Substitutions in a helical minibinder against PtsN

The target was the PTS IIA-like nitrogen-regulatory protein PtsN from Gammaproteobacteria: MKLIDVLTPENTVASAEGGSKKRVLENLSVFLKERMEGVNADDLYQSLLARERLGSTGIGEGVAIPHCRLAGCEKITGALVKLADAVDFDAIDGEPVDLIFALIVPEEQNDEHLQVLSSIAELLQDETVRNALRQAGSDQDLFRIATGNDGD

The starting binder had 63 residues: QFLSAKEIEDKITKMVLEEGYRGDIDSVIRKLKKALKKYRNNPRVKRFIKRLLKYYKRKKREQ

This is the structural model for those sequences.
Amino acid sequence: MKLIDVLTPENTVASAEGGSKKRVLENLSVFLKERMEGVNADDLYQSLLARERLGSTGIGEGVAIPHCRLAGCEKITGALVKLADAVDFDAIDGEPVDLIFALIVPEEQNDEHLQVLSSIAELLQDETVRNALRQAGSDQDLFRIATGNDGD
Amino acid sequence: QFLSAKEIEDKITKMVLEEGYRGDIDSVIRKLKKALKKYRNNPRVKRFIKRLLKYYKRKKREQ
């Protein structure tokens, strides 16, 4: 499963306001609820918070990958957000986060879903990719950089 | 095969993320302890793992 299978241009935001970790997760939940059938924004927010309590999804170098399994989610759905101002995300390296790839997953166990999460981490661990994403001038540019790395 | 310190740190970070997806903080700590033994002769990686262990032990206490 490739990133283009979980990410759409409509779920890509090149410049968003952050504020705080909780505000980011709240805004993600409202944003995704409007784009996903059968999803309650409050349930999504609480599920994202519950995952973060196990240990931040801030994996370092300004990157976080908030995710959760969610009842009512019928297909794996991603969102890519670049924050205008980085926020404290309790990341493992202590650095503030400005690149967020959220991943909402159906509750049904699926090894492909974990592989998607791992692929997102590998992509965002690449400094050249992070630099290109941070320099994106539009939502469409951000989407193209994230999904078009194999030249097709 | 022969990995740089950065590549090892990225693999450990990915493993930690995956175990968090599974909801298993005890597995994170157990695997970090194993990694600490494996990389005890790499000072940079050793320091990285010790910081993560301190972080996840604190998170477990906060549950």

The site comprised the target's helical stretch from H113 to Q125, the region from R51 to R69, and a loop carrying D90 and I92. The binder's first helix lay against the first two, and its third helix reached the loop. All structures and binding effects described here were computed, not measured. Each trial altered the parent, the best design up to that point, and substitutions always refer to the binder.

Trial 1 made D10L+Y55F. D10 had touched the target's Q125, and Y55 had hydrogen-bonded to the target's S56 and D90. Predicted affinity decreased sharply. L10 rested against target E122 and Q125, and F55 against target G55 and I92, but neither kept its hydrogen bonds. Losing the tyrosine hydroxyl may have mattered, though the two effects could not be separated.

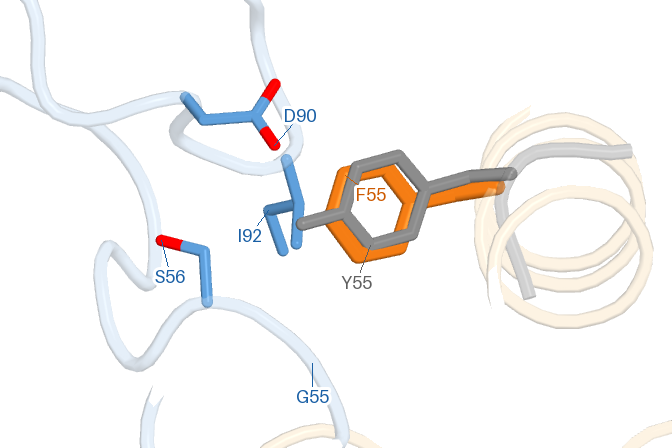
Y55F beside target G55, S56, D90 and I92, with the old side chain gray, the new one orange and target residues blue. Here and below, any dashes link polar atoms that lie close in one sampled model; the text goes by what most predictions agree on, which may be fewer bonds.

Trial 2 introduced G23V+Y56D. Loop residue G23 had grazed the target's L54, and third-helix Y56 had lightly touched target L54, G55, S56 and I92. The result was a far poorer predicted binder that could not be placed reliably. Such marginal contacts did not explain this, though valine may have strained a turn suited to glycine.

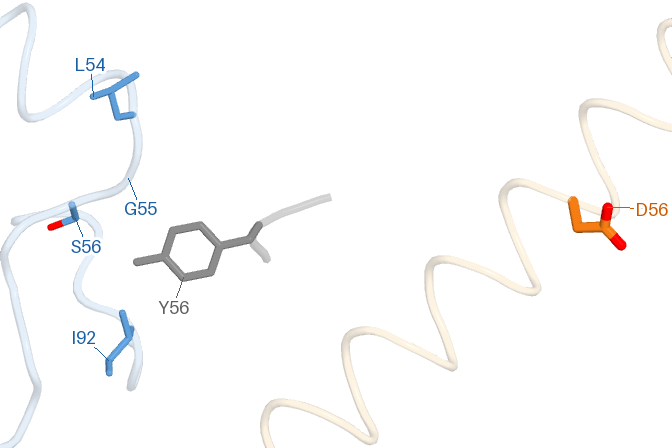
Y56D laid onto the parent's pose, with target L54, G55, S56 and I92.

Trial 3 combined Y56D+K59R, replacing the same tyrosine and a lysine that had formed a salt bridge with the target's D90. The pair was predicted to diminish binding. D56 made no lasting contact, and R59 only brushed target R53. Keeping the positive charge had not kept the bridge, and a new carboxylate near an acidic loop may also have been unfavorable.

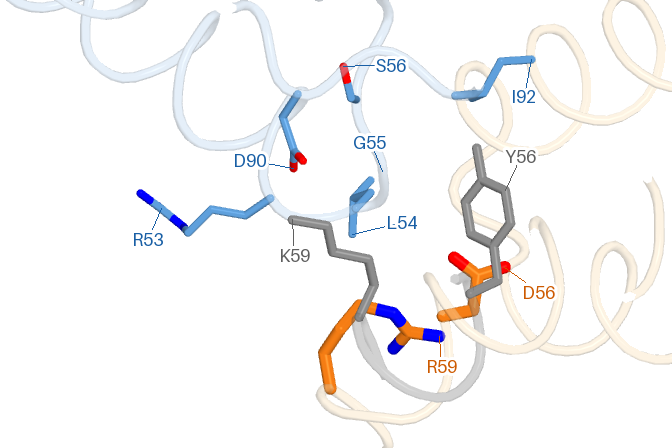
K59R and Y56D with target R53, S56, D90 and I92.

Trial 4 tested K14M+Y55F. First-helix K14 had touched the target's S118 and formed a salt bridge with its E122, while Y55 had bonded to the target's loops. This was a predicted loss. The binder adopted another pose, with M14 against target T57 and I59 and F55 against target Q115 and S118. Removing polar anchors from both helices probably left the orientation less well defined.

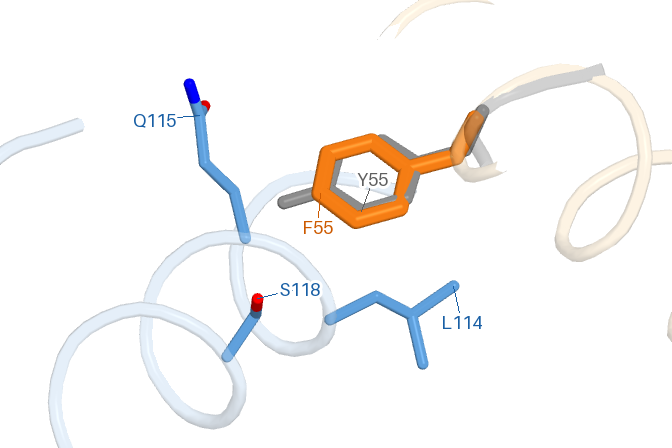
Y55F with target L114, Q115 and S118, the parent laid onto the variant's pose.

Trial 5 applied D10Q+Y55W to the residues facing target Q125 and the target's S56 and D90. Predicted affinity was essentially unchanged, and the parent stayed. Q10 added a hydrogen bond to the backbone of target Q125. W55 lay against target G55 and S56 and still bonded to D90, suggesting that another aromatic hydrogen-bond donor could stand in for tyrosine.

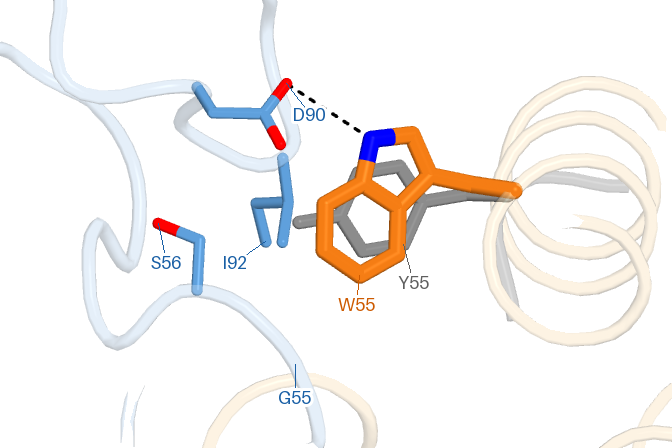
Y55W with target G55, S56, D90 and I92.

Trial 6 made L17V+R58M. L17, in the first helix, had nestled against the target's I59, H67 and L117, while R58 had barely reached target D90. The variant was far inferior by the score, and its pose changed. V17 touched only target L117, and M58 had no persistent partner. Valine was probably too short to span this largely nonpolar patch.

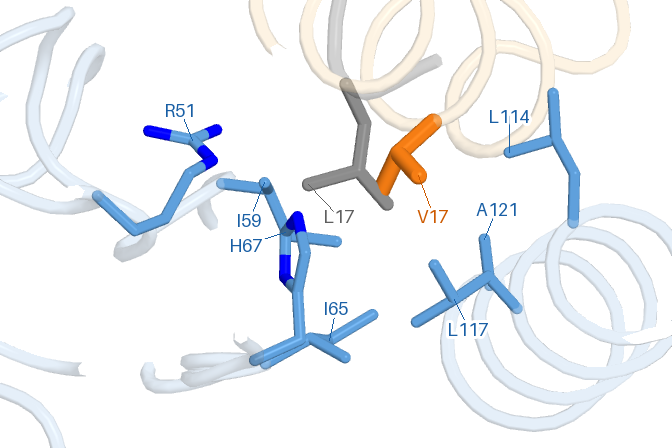
L17V with target I59, I65, H67, L117 and A121.

In trial 7, L17F+L52F replaced that leucine and a third-helix leucine that had leaned on the target's I92. Predicted affinity decreased. F17 extended its contacts to target T57, I65 and A121, and F52 kept I92, but the binder's Y21 lost its hydrogen bond to target R69. The rings may have crowded the interface, although the contacts gave no clear cause.

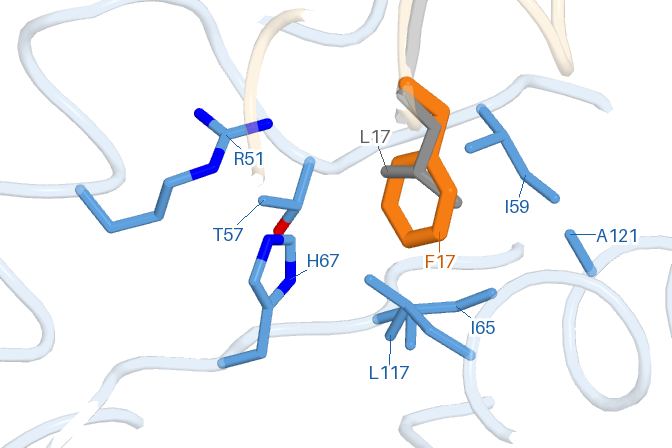
L17F with target T57, I59, I65, H67, L117 and A121.

Trial 8 tried K6Y+Y21L in the first helix. K6 had skimmed the target's E61 and Q125. Y21 had sat among target H67, R69, L114 and L117, hydrogen-bonding to R69. The predicted loss was large, and no dependable pose emerged. Leucine could not hydrogen-bond to the histidines and arginines around this position, which was one possible cause.

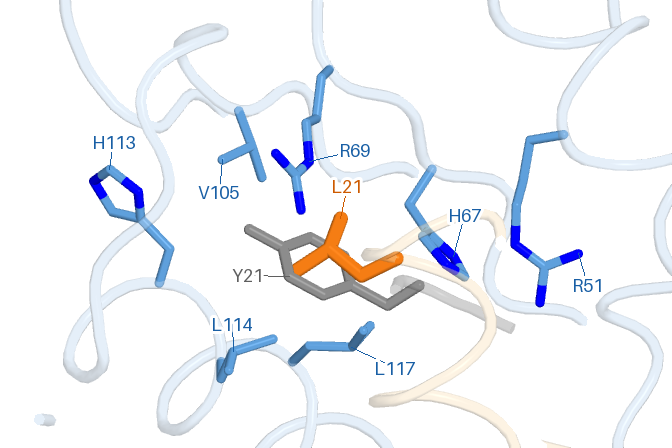
Y21L with target R51, H67, R69, H113, L114 and L117.

Trial 9 paired K14R+Y21D, replacing the lysine bridged to target E122 and the tyrosine bonded to target R69. Predicted affinity increased, and this variant became the parent. R14 lay along target S118, A121 and E122 and hydrogen-bonded to Q125. D21 formed a salt bridge with target R51 and hydrogen bonds with H67 and H113, while the binder's R22 now touched target L114. A carboxylate seemed well matched to this basic pocket, but either substitution could have supplied the gain.

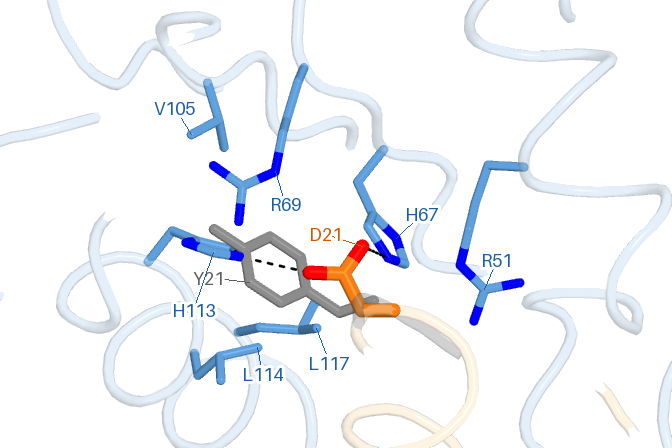
Y21D with target R51, H67, R69, H113 and L114.

Trial 10 introduced D10A+L52M. D10 had touched target Q125 and bonded to it through its own backbone, and L52 had rested on target I92. This was a much poorer predicted binder. M52 kept its partner, but A10 met target E122 instead, and the binder's R14 lost target A121, E122 and Q125. The first helix apparently slipped, also bringing binder E7 near the like-charged target E122.

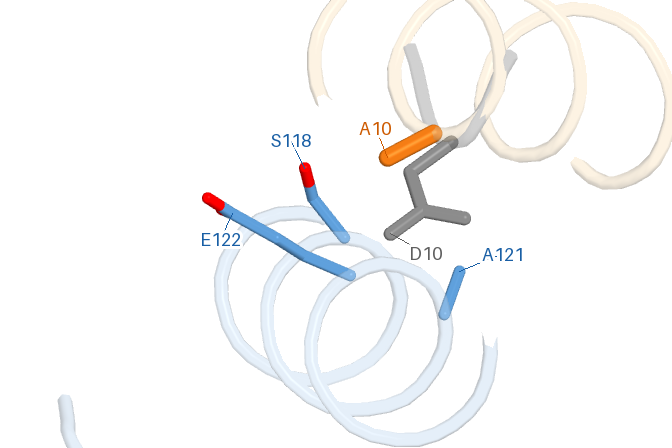
D10A with target S118, A121 and E122, the parent laid onto the variant's pose.

Trial 11 made R14N+R22H. R14 had stretched across the target's helix from S118 to Q125, and R22 had touched target L114. The pair was predicted to diminish binding. N14 kept only the hydrogen bond to Q125, H22 lost steady contact, and the binder's E18 no longer bonded to target S118. The shorter side chains probably covered too little of the helix.

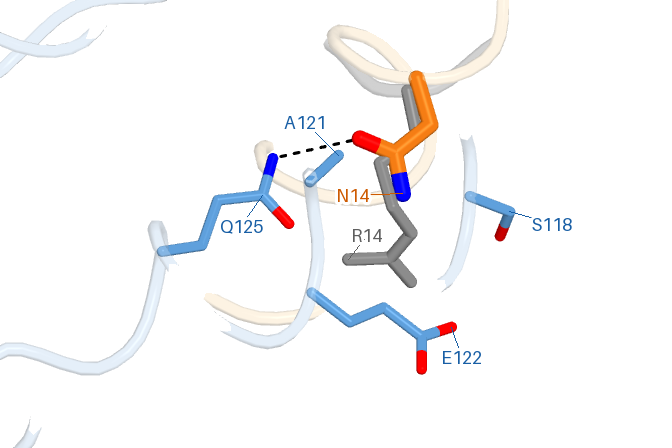
R14N with target S118, A121, E122 and Q125.

Trial 12 tested T13Y+I25F. First-helix T13 had contacted the target's I59, and second-helix I25 its L54. Predicted affinity fell steeply. Both rings kept those partners and Y13 also reached target I92, while the binder's R22 left target L114. The contacts explained little, though the added bulk may have disturbed the fit between the binder's helices.

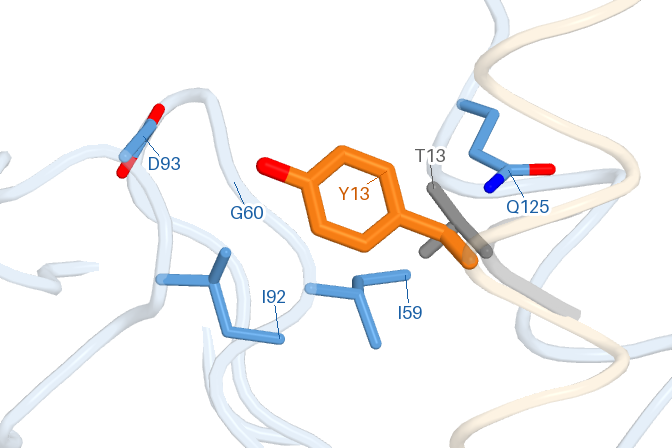
T13Y with target I59, G60, I92, D93 and Q125.

Trial 13 combined R22Q+Y55L. R22 had touched target L114, and Y55 had bonded to the backbone at target S56 and D90. The variant was greatly inferior by the score. Q22 kept L114 and added a hydrogen bond to target D111, whereas L55 held only target I92. The missing loop hydrogen bonds were the likelier cause.

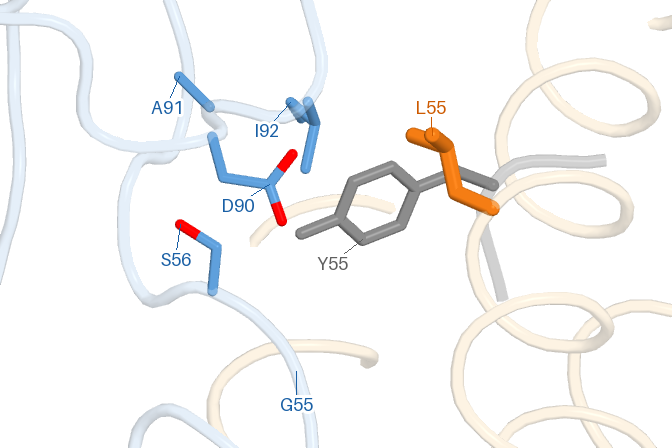
Y55L with target G55, S56, D90, A91 and I92.

Trial 14 applied L17I+D21P. L17 had contacted target T57, I59 and L117 and bonded through its backbone to R51, while D21 had engaged target R51, H67 and H113. A large predicted loss followed. I17 kept only T57 and I59, and P21 merely touched target L114. Proline removed the pocket's polar bonds and may have distorted the helix, while isoleucine's branching may have fitted less well.

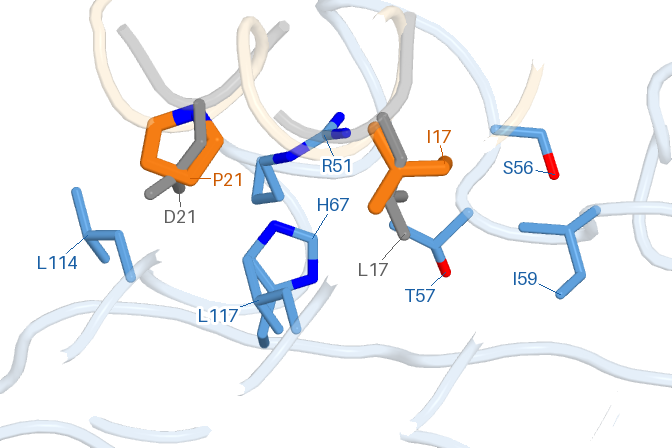
L17I and D21P with target R51, T57, I59, H67, L114 and L117.

Trial 15 made L17A+Y55M, replacing the leucine on the target's I59 patch and the tyrosine at its D90 loop. Predicted affinity dropped greatly, and the placement was too uncertain for contacts to be read. Removing nonpolar bulk from one helix and a hydrogen-bond donor from the other plausibly weakened both footholds.

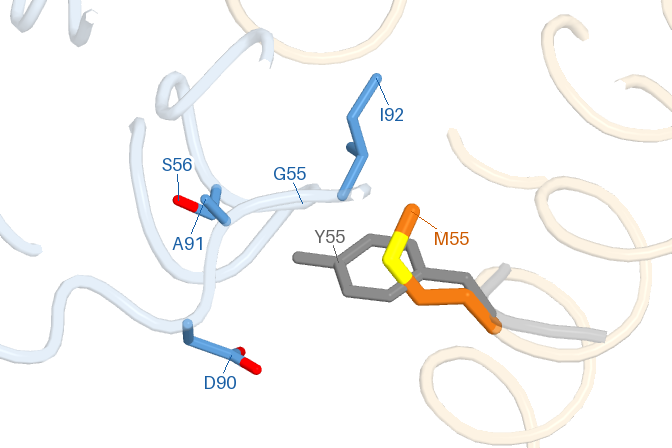
Y55M laid onto the parent's pose, with target G55, S56, D90, A91 and I92.

Trial 16 tried R22M+Y55F at the residues facing target L114 and the backbone of target S56 and D90. The design was a far poorer predicted binder. M22 touched target D111 and L114, and F55 touched only target I92. With no other contacts lost, this pointed to the tyrosine hydroxyl, although losing the arginine's charge could have contributed.

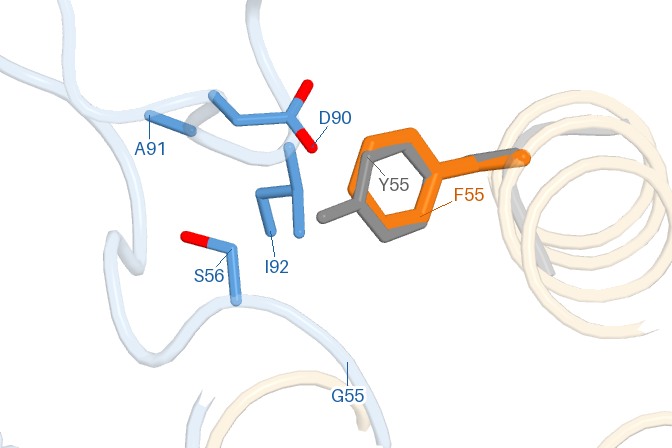
Y55F with target G55, S56, D90, A91 and I92.

Trial 17 introduced K11A+E18L in the first helix. K11 had had no regular target partner, and E18 had hydrogen-bonded to the target's S118. The pair was predicted to boost binding and was carried into the new parent. A11 stayed clear of the target, while L18 settled against target L114 and L117, which the binder's R22 and L17, respectively, ceased to touch. Leucine probably suited this nonpolar surface better than a charge did, though alanine might also have stabilized the helix.

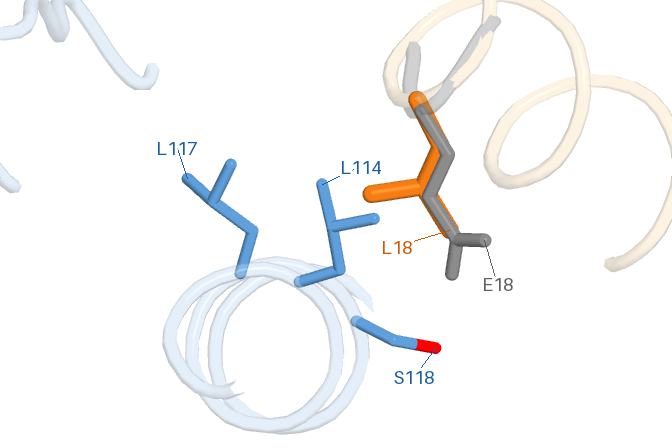
E18L with target L114, L117 and S118.

Trial 18 tested D10N+Y55E. D10 had touched target Q125 while lying near the like-charged E61, and Y55 had bonded to the target's loops and rested on I92. Predicted affinity decreased. N10 kept Q125 without the repulsion, but E55 found no stable partner, and the binder's R58 lost a salt bridge with target D90. A carboxylate was probably ill suited to backbone carbonyls and a neighboring aspartate.

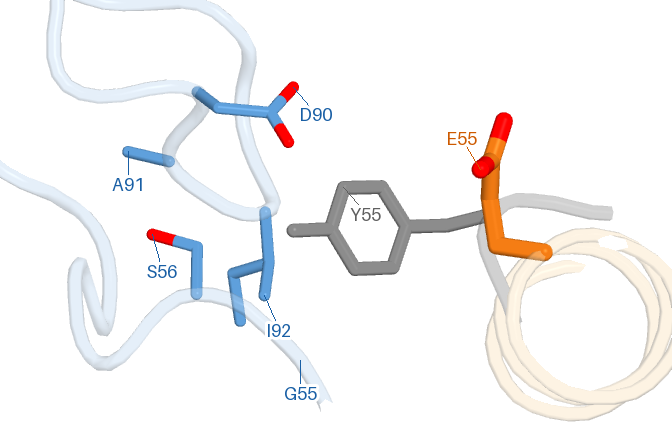
Y55E with target G55, S56, D90, A91 and I92.

The best design overall came from trial 17 and carried K11A+K14R+E18L+Y21D. It was a far better predicted binder than the start, with a confidently modelled interface: QFLSAKEIEDAITRMVLLEGDRGDIDSVIRKLKKALKKYRNNPRVKRFIKRLLKYYKRKKREQ

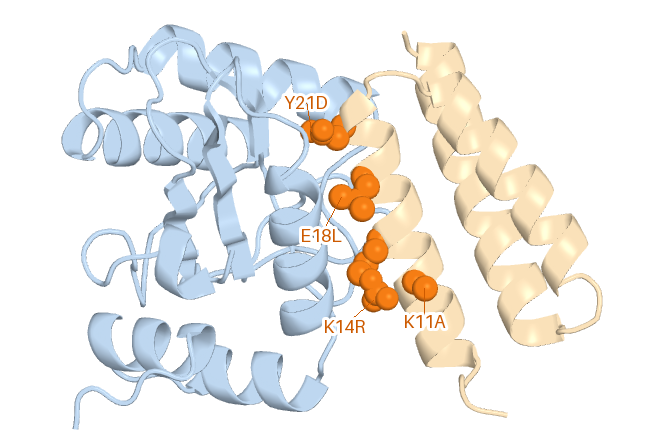
The final complex, with the target pale blue, the binder pale orange and side chains differing from the start as orange spheres.

Because substitutions came in pairs, preferences at single positions remained inferences. Along the binder's first helix, the predictions favored a long arginine at 14 across target A121, E122 and Q125, leucine at 17 against target T57 and I59, and leucine at 18 against target L114 and L117. They favored aspartate at 21, bonded to target H67 and H113, and tolerated aspartate or glutamine at 10 beside target Q125. On the third helix, they favored an aromatic hydrogen-bond donor at 55, tyrosine or possibly tryptophan, with leucine at 52 on target I92 and the basic R58 and K59 paired with target D90.

The predictions disfavored variants with leucine or alanine at 10, a shorter residue at 14, any tested replacement of L17, or leucine or proline at 21. The same held for nonpolar or acidic residues at 55, aspartate at 56, and aromatic rings introduced together at 13 and 25. Overall, they favored moderately sized nonpolar side chains on the target's hydrophobic patches, flanked by polar anchors matched to its histidine pocket and D90 loop.